The surface this binder covers is a stretch of helix, the edge of a neighbouring β-sheet and a few nearby loops on a thioesterase from a Deltaproteobacteria bacterium. The binder is a 63-residue miniprotein.

Target sequence: MGIVHHANYLRFCENARIVWLETHDKSYPEWLAMGLHFAVTHAELDFRLPARFDDDLEITTWLEWVRGASLAMAYRIECQGVLLLTGRTEHASINGEGRVRRLPKEDRVRLRKLARPDSGRSLPDGR

Starting binder: QSVKYKILKELLPEMPKDKSSDDPDVTINLNPEDYPKRIIKMYKKSKDPEEREVLLKRLLMFQ

The two are predicted to dock like this:
């Protein structure tokens, strides 16, 4: 029973993202039926503490922002209230030919209402 | 495509407890040790060659 390898964290984030989409938006198959899918264009992970394979992880994800043809998701991974990792992924909406395509306006409006800044709470409001 | 997505859904440990639209955050719980066990279980039950191939690839990434 060792430490969770770095690549596995991205898979855990992927799991959380799938649930987020099904909970608040369209599932990946629904997006694909519209001729769009999301390709990861950027990923960041900030490792605070290692996780072990026998740790019970709590993974929280939210939409950070949405633009005309892209969006960003953020993640926190905790164990028993202790923060282990934060992450971000950015995604471009592309069609089956790999060309960037705008998200439909209705979906952008809906997603924009769900988006919130990194961290998930109001921090220094001055400045 | 849909086989890969089906497998990903089955590998999710628990769905979010609260799906209220008031909370834009989603939280899931996952135990890394349980993940490969669930892949093996799905593999043993699967009769679909495409599904079995995807499951094996995911299992190899954990080893």

Every structure and outcome here is computed, with no binding experiment behind it. Each trial alters the best design so far, called the reference. Changed positions are always the binder's.

## Trial 1: positions 9 and 26

How do K to E at position 9 and V to S at position 26 affect binding? They likely impair it, the prediction says. Neither the starting binder nor this variant settles into a reliable pose, so contacts cannot explain why. The start remains the reference.

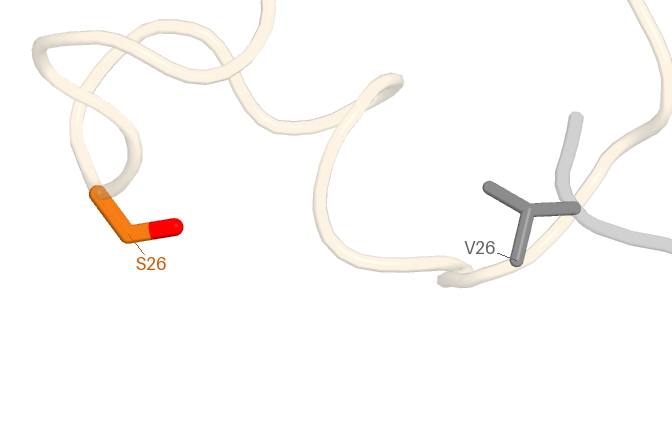
V to S at position 26, with the old binder laid onto the new pose, old side chain gray, new one orange, and no target residue (otherwise blue) near enough to draw. The close-ups each come from a single predicted structure, whose polar contacts are dashed; the text follows the consensus of the predictions, so the two can differ.

## Trial 2: positions 33 and 35

Would E to A at position 33 and Y to I at position 35 tighten or loosen the grip? Tighten it, as modelled, and both are kept. A credible pose appears. In the binder's second helix, A33 makes a backbone hydrogen bond with target F53 and rests against target F53 and D54, while I35 meets target F12. Removing a negative charge beside that aspartate may help, though neither change is tested alone.

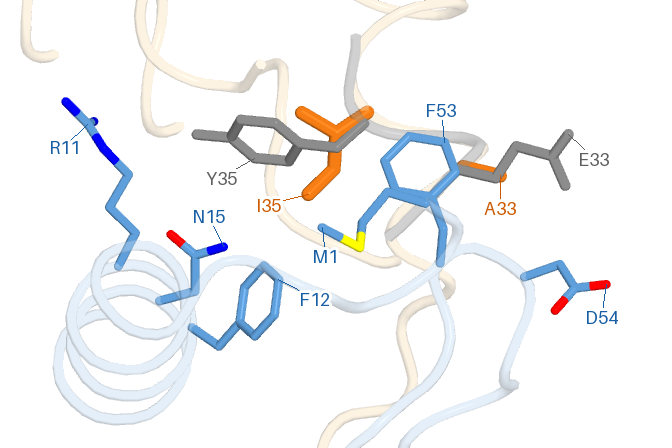
The changes to A33 and I35, near target F12, F53 and D54.

## Trial 3: positions 12 and 28

Up, down or flat: binding after L to F at position 12 and I to R at position 28? Sharply down in the prediction, so both are dropped. The binder's loop residue L12 lies on target N15 and V19, and its strand residue I28 nestles among target N15, A16, V19 and I59. The variant has no dependable pose, plausibly because a long, charged arginine suits this tight, largely nonpolar spot poorly.

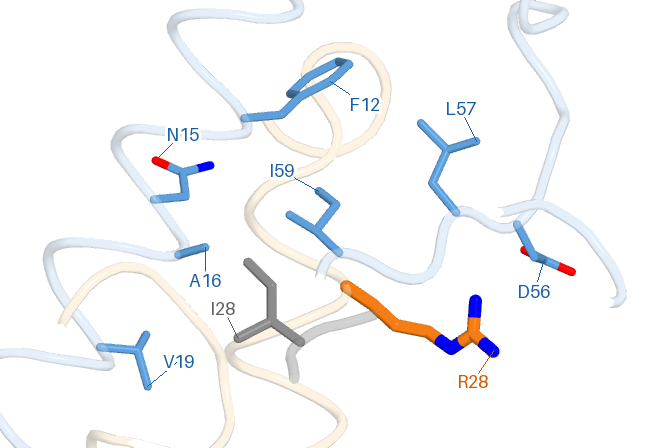
I to R at position 28, laid onto the earlier pose beside target A16, V19 and I59.

## Trial 4: positions 9 and 25

Is binding lower or higher after K to Y at position 9 and D to T at position 25? Predicted higher, and this becomes the reference. In the binder's first helix, Y9 replaces a salt bridge to target E22 with a hydrogen bond, adds another to the target's Y28 backbone, and lies against target I18 and P29. Binder T25 gives up a salt bridge to target R116 but touches target W62 and forms a backbone hydrogen bond to target H24. Broader packing seems to outweigh the lost charge pairs.

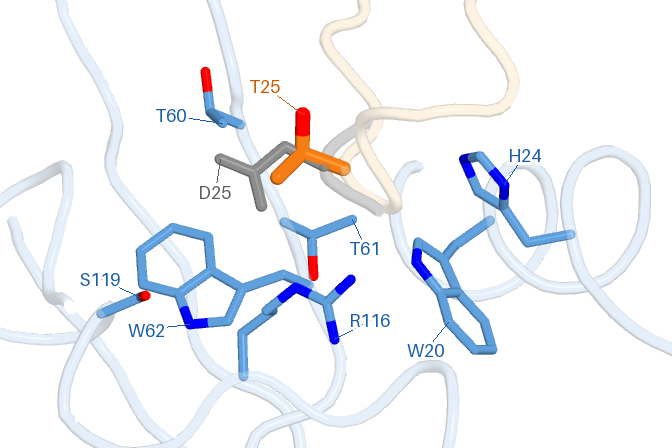
D to T at position 25, near target H24, W62 and R116.

## Trial 5: positions 9, 28 and 35

What should we expect from Y to V at position 9, I to L at position 28 and I to V at position 35? Weaker predicted binding, so none stays. Binder V9 holds none of the tyrosine's contacts, L28 loses side-chain contact with target I59, and V35 only grazes target F12. Any of these losses could contribute.

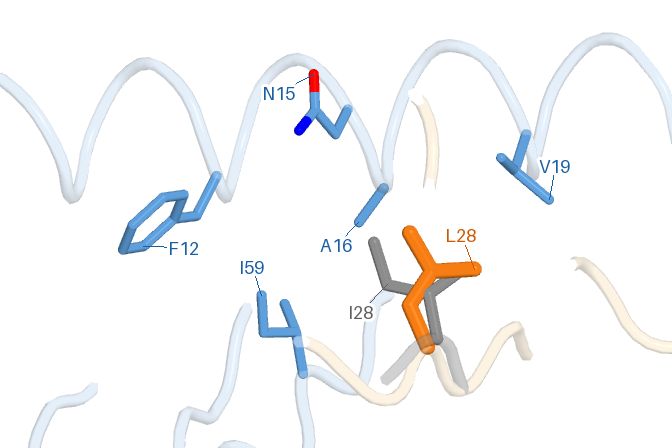
I to L at position 28, among target A16, V19 and I59.

## Trial 6: positions 12 and 28

How do L to A at position 12 and I to Q at position 28 compare with the reference? Computed binding is greatly impaired, and both are discarded. Alanine hardly reaches the target helix, where leucine covered N15, I18 and V19. Glutamine keeps the backbone pairing with target I59 but puts a polar amide beside target A16 and V19, probably a costly place for it.

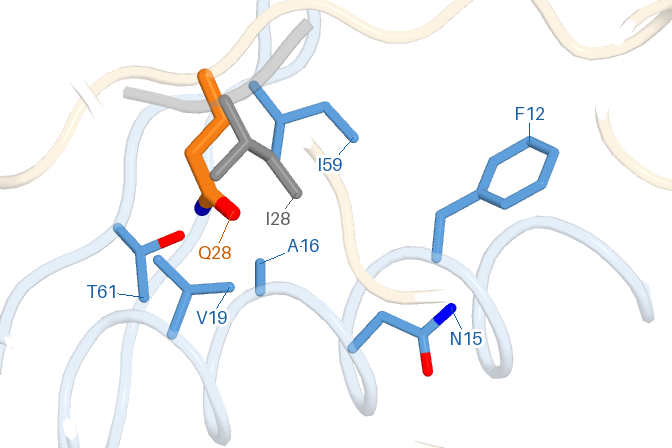
I to Q at position 28, beside target A16, V19 and I59.

## Trial 7: positions 26 and 28

Does the grip tighten or loosen with V to F at position 26 and I to T at position 28? It is predicted to loosen greatly, and the reference stands. Binder V26 fits among target V19, W20, T23 and T61, pairing its backbone with the last. The variant cannot be placed reliably. The ring may crowd that niche, while threonine brings a hydroxyl to the greasy spot next door.

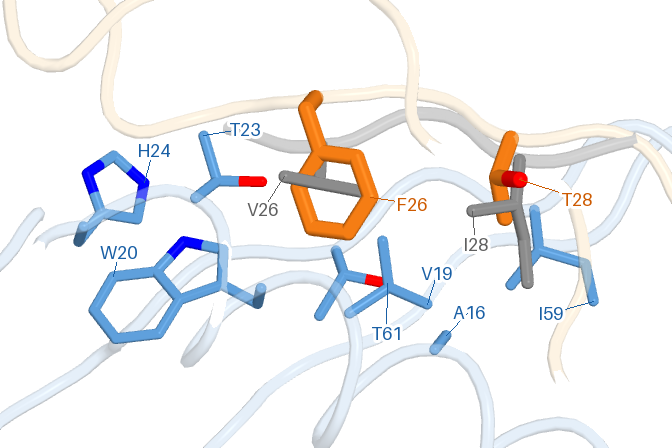
The changes to F26 and T28, near target V19, W20, T23 and I59.

## Trial 8: positions 32 and 58

Is binding up, down or flat after P to M at position 32 and R to K at position 58? Down, by computation, so neither is kept. Binder P32 sits on target F12, F53 and L57. Methionine reaches target V4 and N8 but leaves L57, and binder I35 and F62 slip off target F12. Binder K58 loses the arginine's contact with target R11. Rigid proline may help hold this nonpolar cluster together.

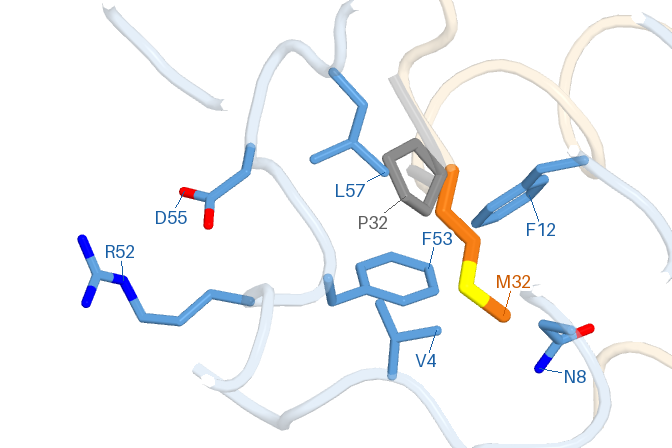
P to M at position 32, among target V4, N8, F12, F53 and L57.

## Trial 9: positions 22, 30 and 58

Do D to Q at position 22, L to E at position 30 and R to Q at position 58 leave binding lower or higher? Lower, as modelled, and all are dropped. Binder position 22 barely participates either way, and Q58 gains a hydrogen bond to target R11. The likelier cause is binder E30, which sets a charge against target F12 and loses leucine's packing with target L57 and I59.

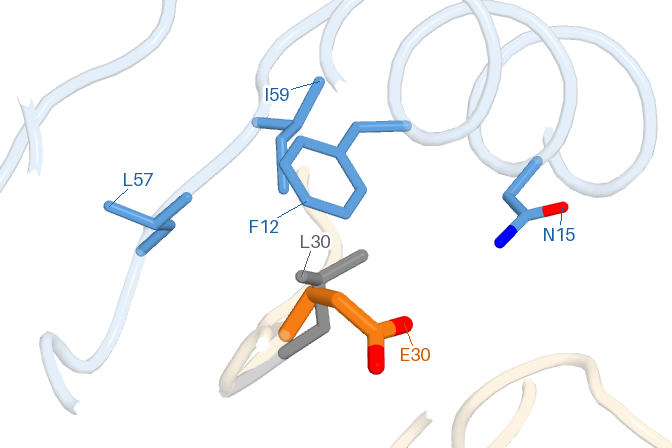
L to E at position 30, near target F12, L57 and I59.

## Trial 10: positions 12 and 25

What is the expected effect of L to T at position 12 and T to V at position 25? Essentially none on predicted binding, so the reference stays. Binder T12 trades contact with target I18 and V19 for a hydrogen bond to target N15, which may compensate. Binder V25 loses the bond to target H24 and only brushes its surroundings.

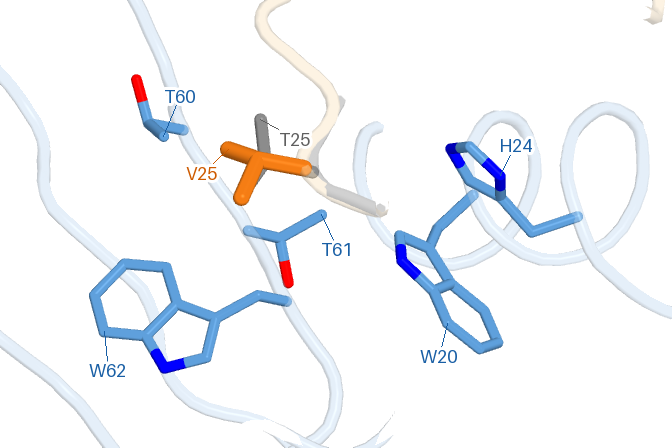
T to V at position 25, near target W20, H24 and W62.

## Trial 11: positions 1, 25 and 58

How does the binder fare with Q to S at position 1, T to S at position 25 and R to E at position 58? Likely comparable in the prediction, so nothing is adopted. Position 1 makes no lasting contact. Binder S25 keeps the bond to target H24 but leaves target W62. Binder E58 turns a like-charge encounter with target R11 into a salt bridge, yet the combination gains nothing.

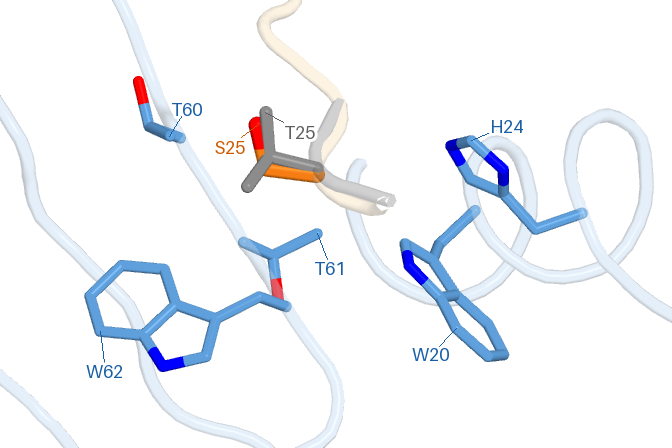
T to S at position 25, beside target H24 and W62.

## Trial 12: positions 12 and 61

Would L to M at position 12 and M to F at position 61 tighten or loosen the hold? Loosen it, the prediction says, and neither survives. Binder M12 keeps target I18 and V19 but lets go of N15, and binder Y9 packs less against target E22. The new contact between binder F61 and target A7 apparently does not make up for this.

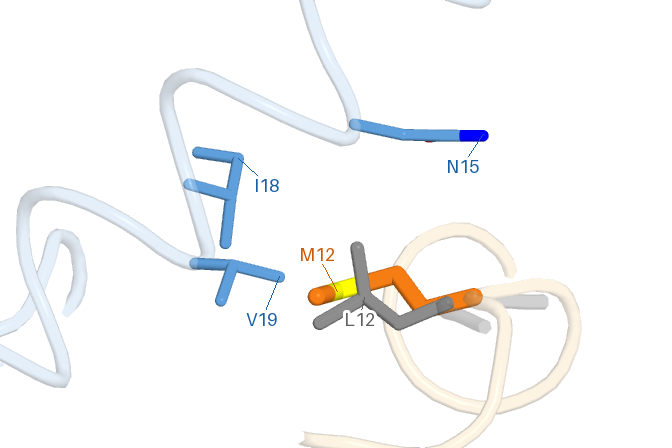
L to M at position 12, by target N15, I18 and V19.

## Trial 13: positions 28 and 33

Up, down or flat after I to Y at position 28 and A to L at position 33? Predicted binding is far down, and both are rejected. Binder L33 keeps alanine's contacts. The tyrosine hydrogen bonds to the target's F12 backbone but loses target V19, while binder L30 leaves target L57. The ring is probably too bulky for the gap between helix and sheet.

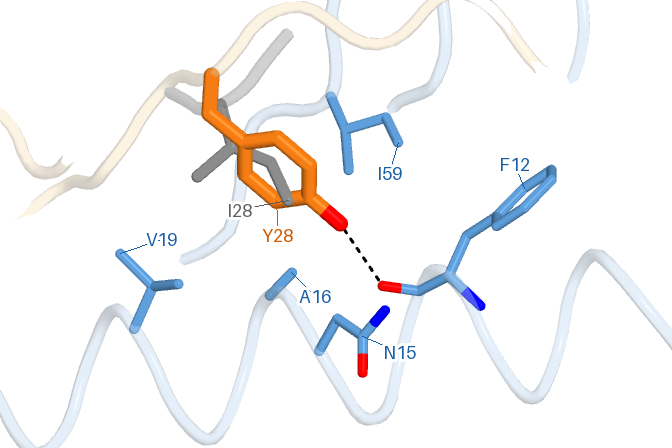
I to Y at position 28, among target F12, A16, V19 and I59.

## Trial 14: positions 5 and 28

Is binding lower or higher with Y to M at position 5 and I to V at position 28? Computed to be higher, making this the reference. Binder M5 stays on target Y28 and exchanges target L32 for P29. Binder V28 retains target A16, V19 and the backbone pairing with I59, but touches less overall. The contacts do not explain the gain, though a compact, strand-friendly valine may simply seat more easily.

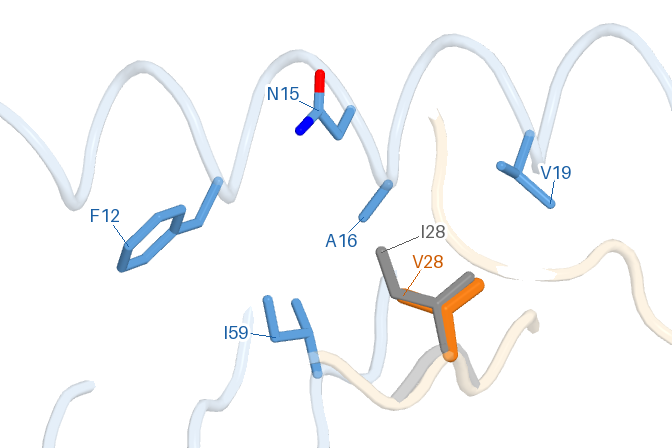
I to V at position 28, beside target A16, V19 and I59.

## Trial 15: positions 27, 58 and 62

What should follow from T to V at position 27, R to M at position 58 and F to N at position 62? Much weaker binding is expected, and all are discarded. Binder V27 lacks the hydroxyl that bonded to target T60, and M58 drifts from target R11. Binder N62 bonds to that arginine but abandons the ring's packing on target N8, F12 and F53, perhaps the costliest loss.

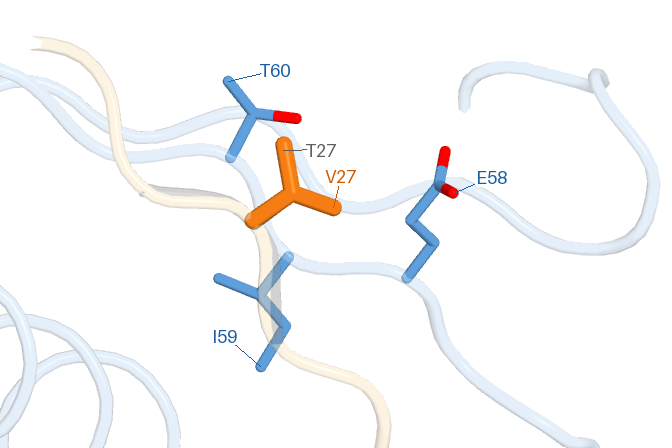
T to V at position 27, across from target E58, I59 and T60.

## Trial 16: positions 9, 13 and 20

Where do Y to L at position 9, P to E at position 13 and S to M at position 20 leave binding? Greatly impaired in the prediction, so the reference holds. Binder L9 loses the bond to target E22 and only skims target I18 and P29. Binder E13 leaves target N15, and M20 finds no steady partner. Binder M15 and P16 also lift off target V19, suggesting that the loop has shifted.

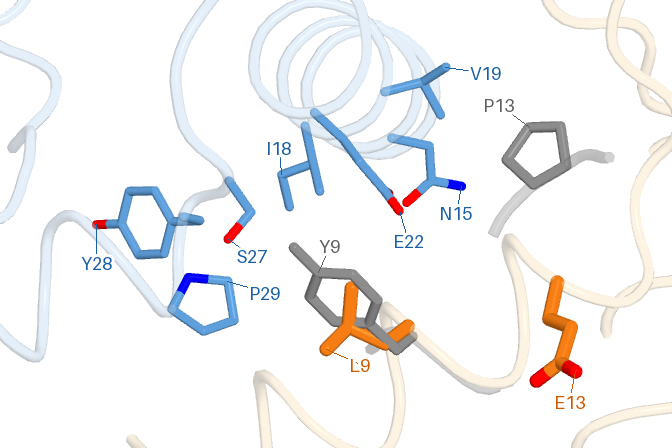
The changes to L9 and E13, along target N15, I18, E22 and P29.

## Trial 17: positions 24 and 30

Will P to D at position 24 and L to F at position 30 tighten or loosen the grip? Loosen it, as modelled, and both are dropped. Binder D24 loses proline's contact with target L114. Binder F30 keeps leucine's partners, but V28 leaves target A16, possibly nudged by the ring. A new salt bridge from binder D22 to target R116 does not rescue the variant.

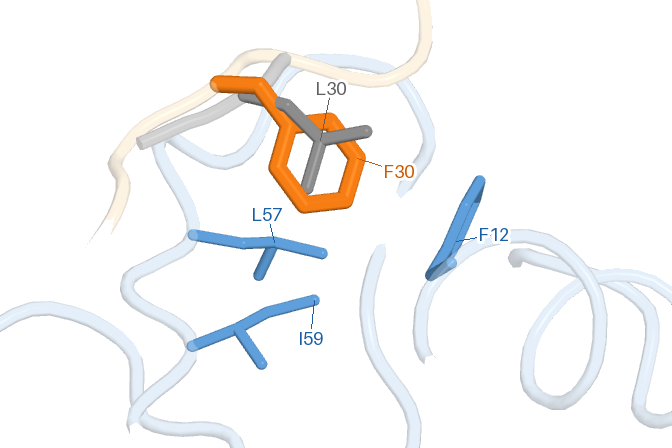
L to F at position 30, against target F12, L57 and I59.

## Trial 18: positions 29, 30 and 31

Is binding up, down or flat after N to T at position 29, L to I at position 30 and N to R at position 31? Up, in the prediction, and all are kept. Binder T29 settles against target D56, while I30 keeps target F12, I59 and the backbone pairing with L57. Both are β-branched, which may steady the strand. Binder R31 gives up hydrogen bonds to target D54 and D56 and makes little contact, though its charge may suit this acidic loop.

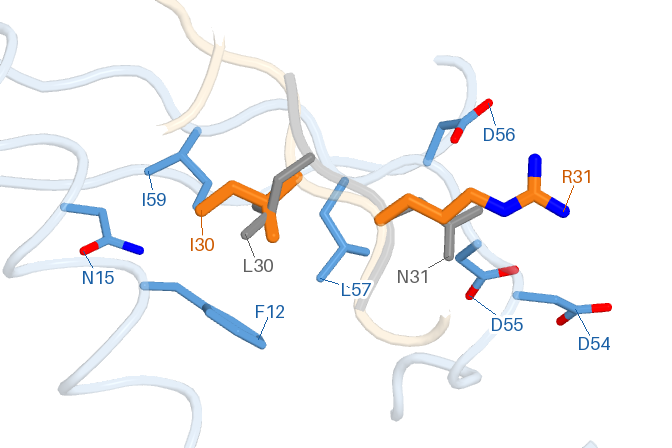
The changes to I30 and R31, near target F12, D54, D55, D56 and I59.

## What this target wants

The best design combines trials 2, 4, 14 and 18. It has a confidently modelled interface and is predicted to bind far better than the start.

Final binder: QSVKMKILYELLPEMPKDKSSDDPTVTVTIRPADIPKRIIKMYKKSKDPEEREVLLKRLLMFQ

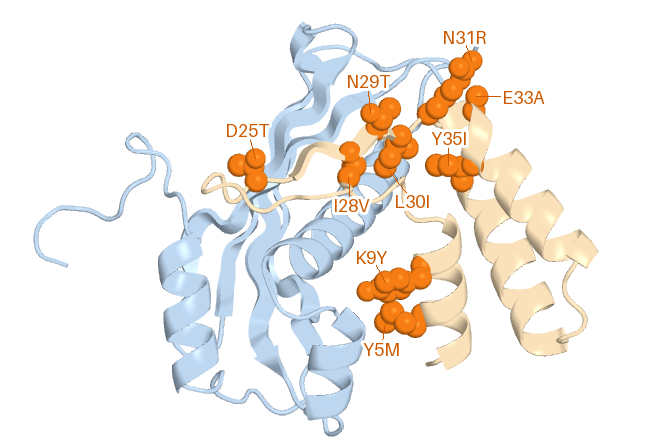
The final complex, with the target pale blue, the binder pale orange and side chains that differ from the start as orange spheres.

Changes always came in groups, so single-position preferences are inferences. The predictions favor a binder strand that extends the target's sheet, with binder positions 26, 28 and 30 pairing with target T61, I59 and L57. Compact, branched nonpolar side chains suit these positions: valine, valine and isoleucine. Between them, binder T27 offers a hydroxyl to target T60.

On one flank, the predictions favor nonpolar cover for target F12 and F53, supplied by binder P32, A33, I35 and F62. On the other, they favor tyrosine at binder position 9, which both packs and bonds to target E22, with L12 and P13 lying along the target helix and P24 against target L114. Threonine appears tolerable at binder position 12, as do several small residues at 25.

What the predictions disfavor is rings or polar side chains at binder positions 26, 28 and 30, and giving up the aromatics at 9 and 62. An added salt bridge or hydrogen bond seems a poor trade for close nonpolar packing.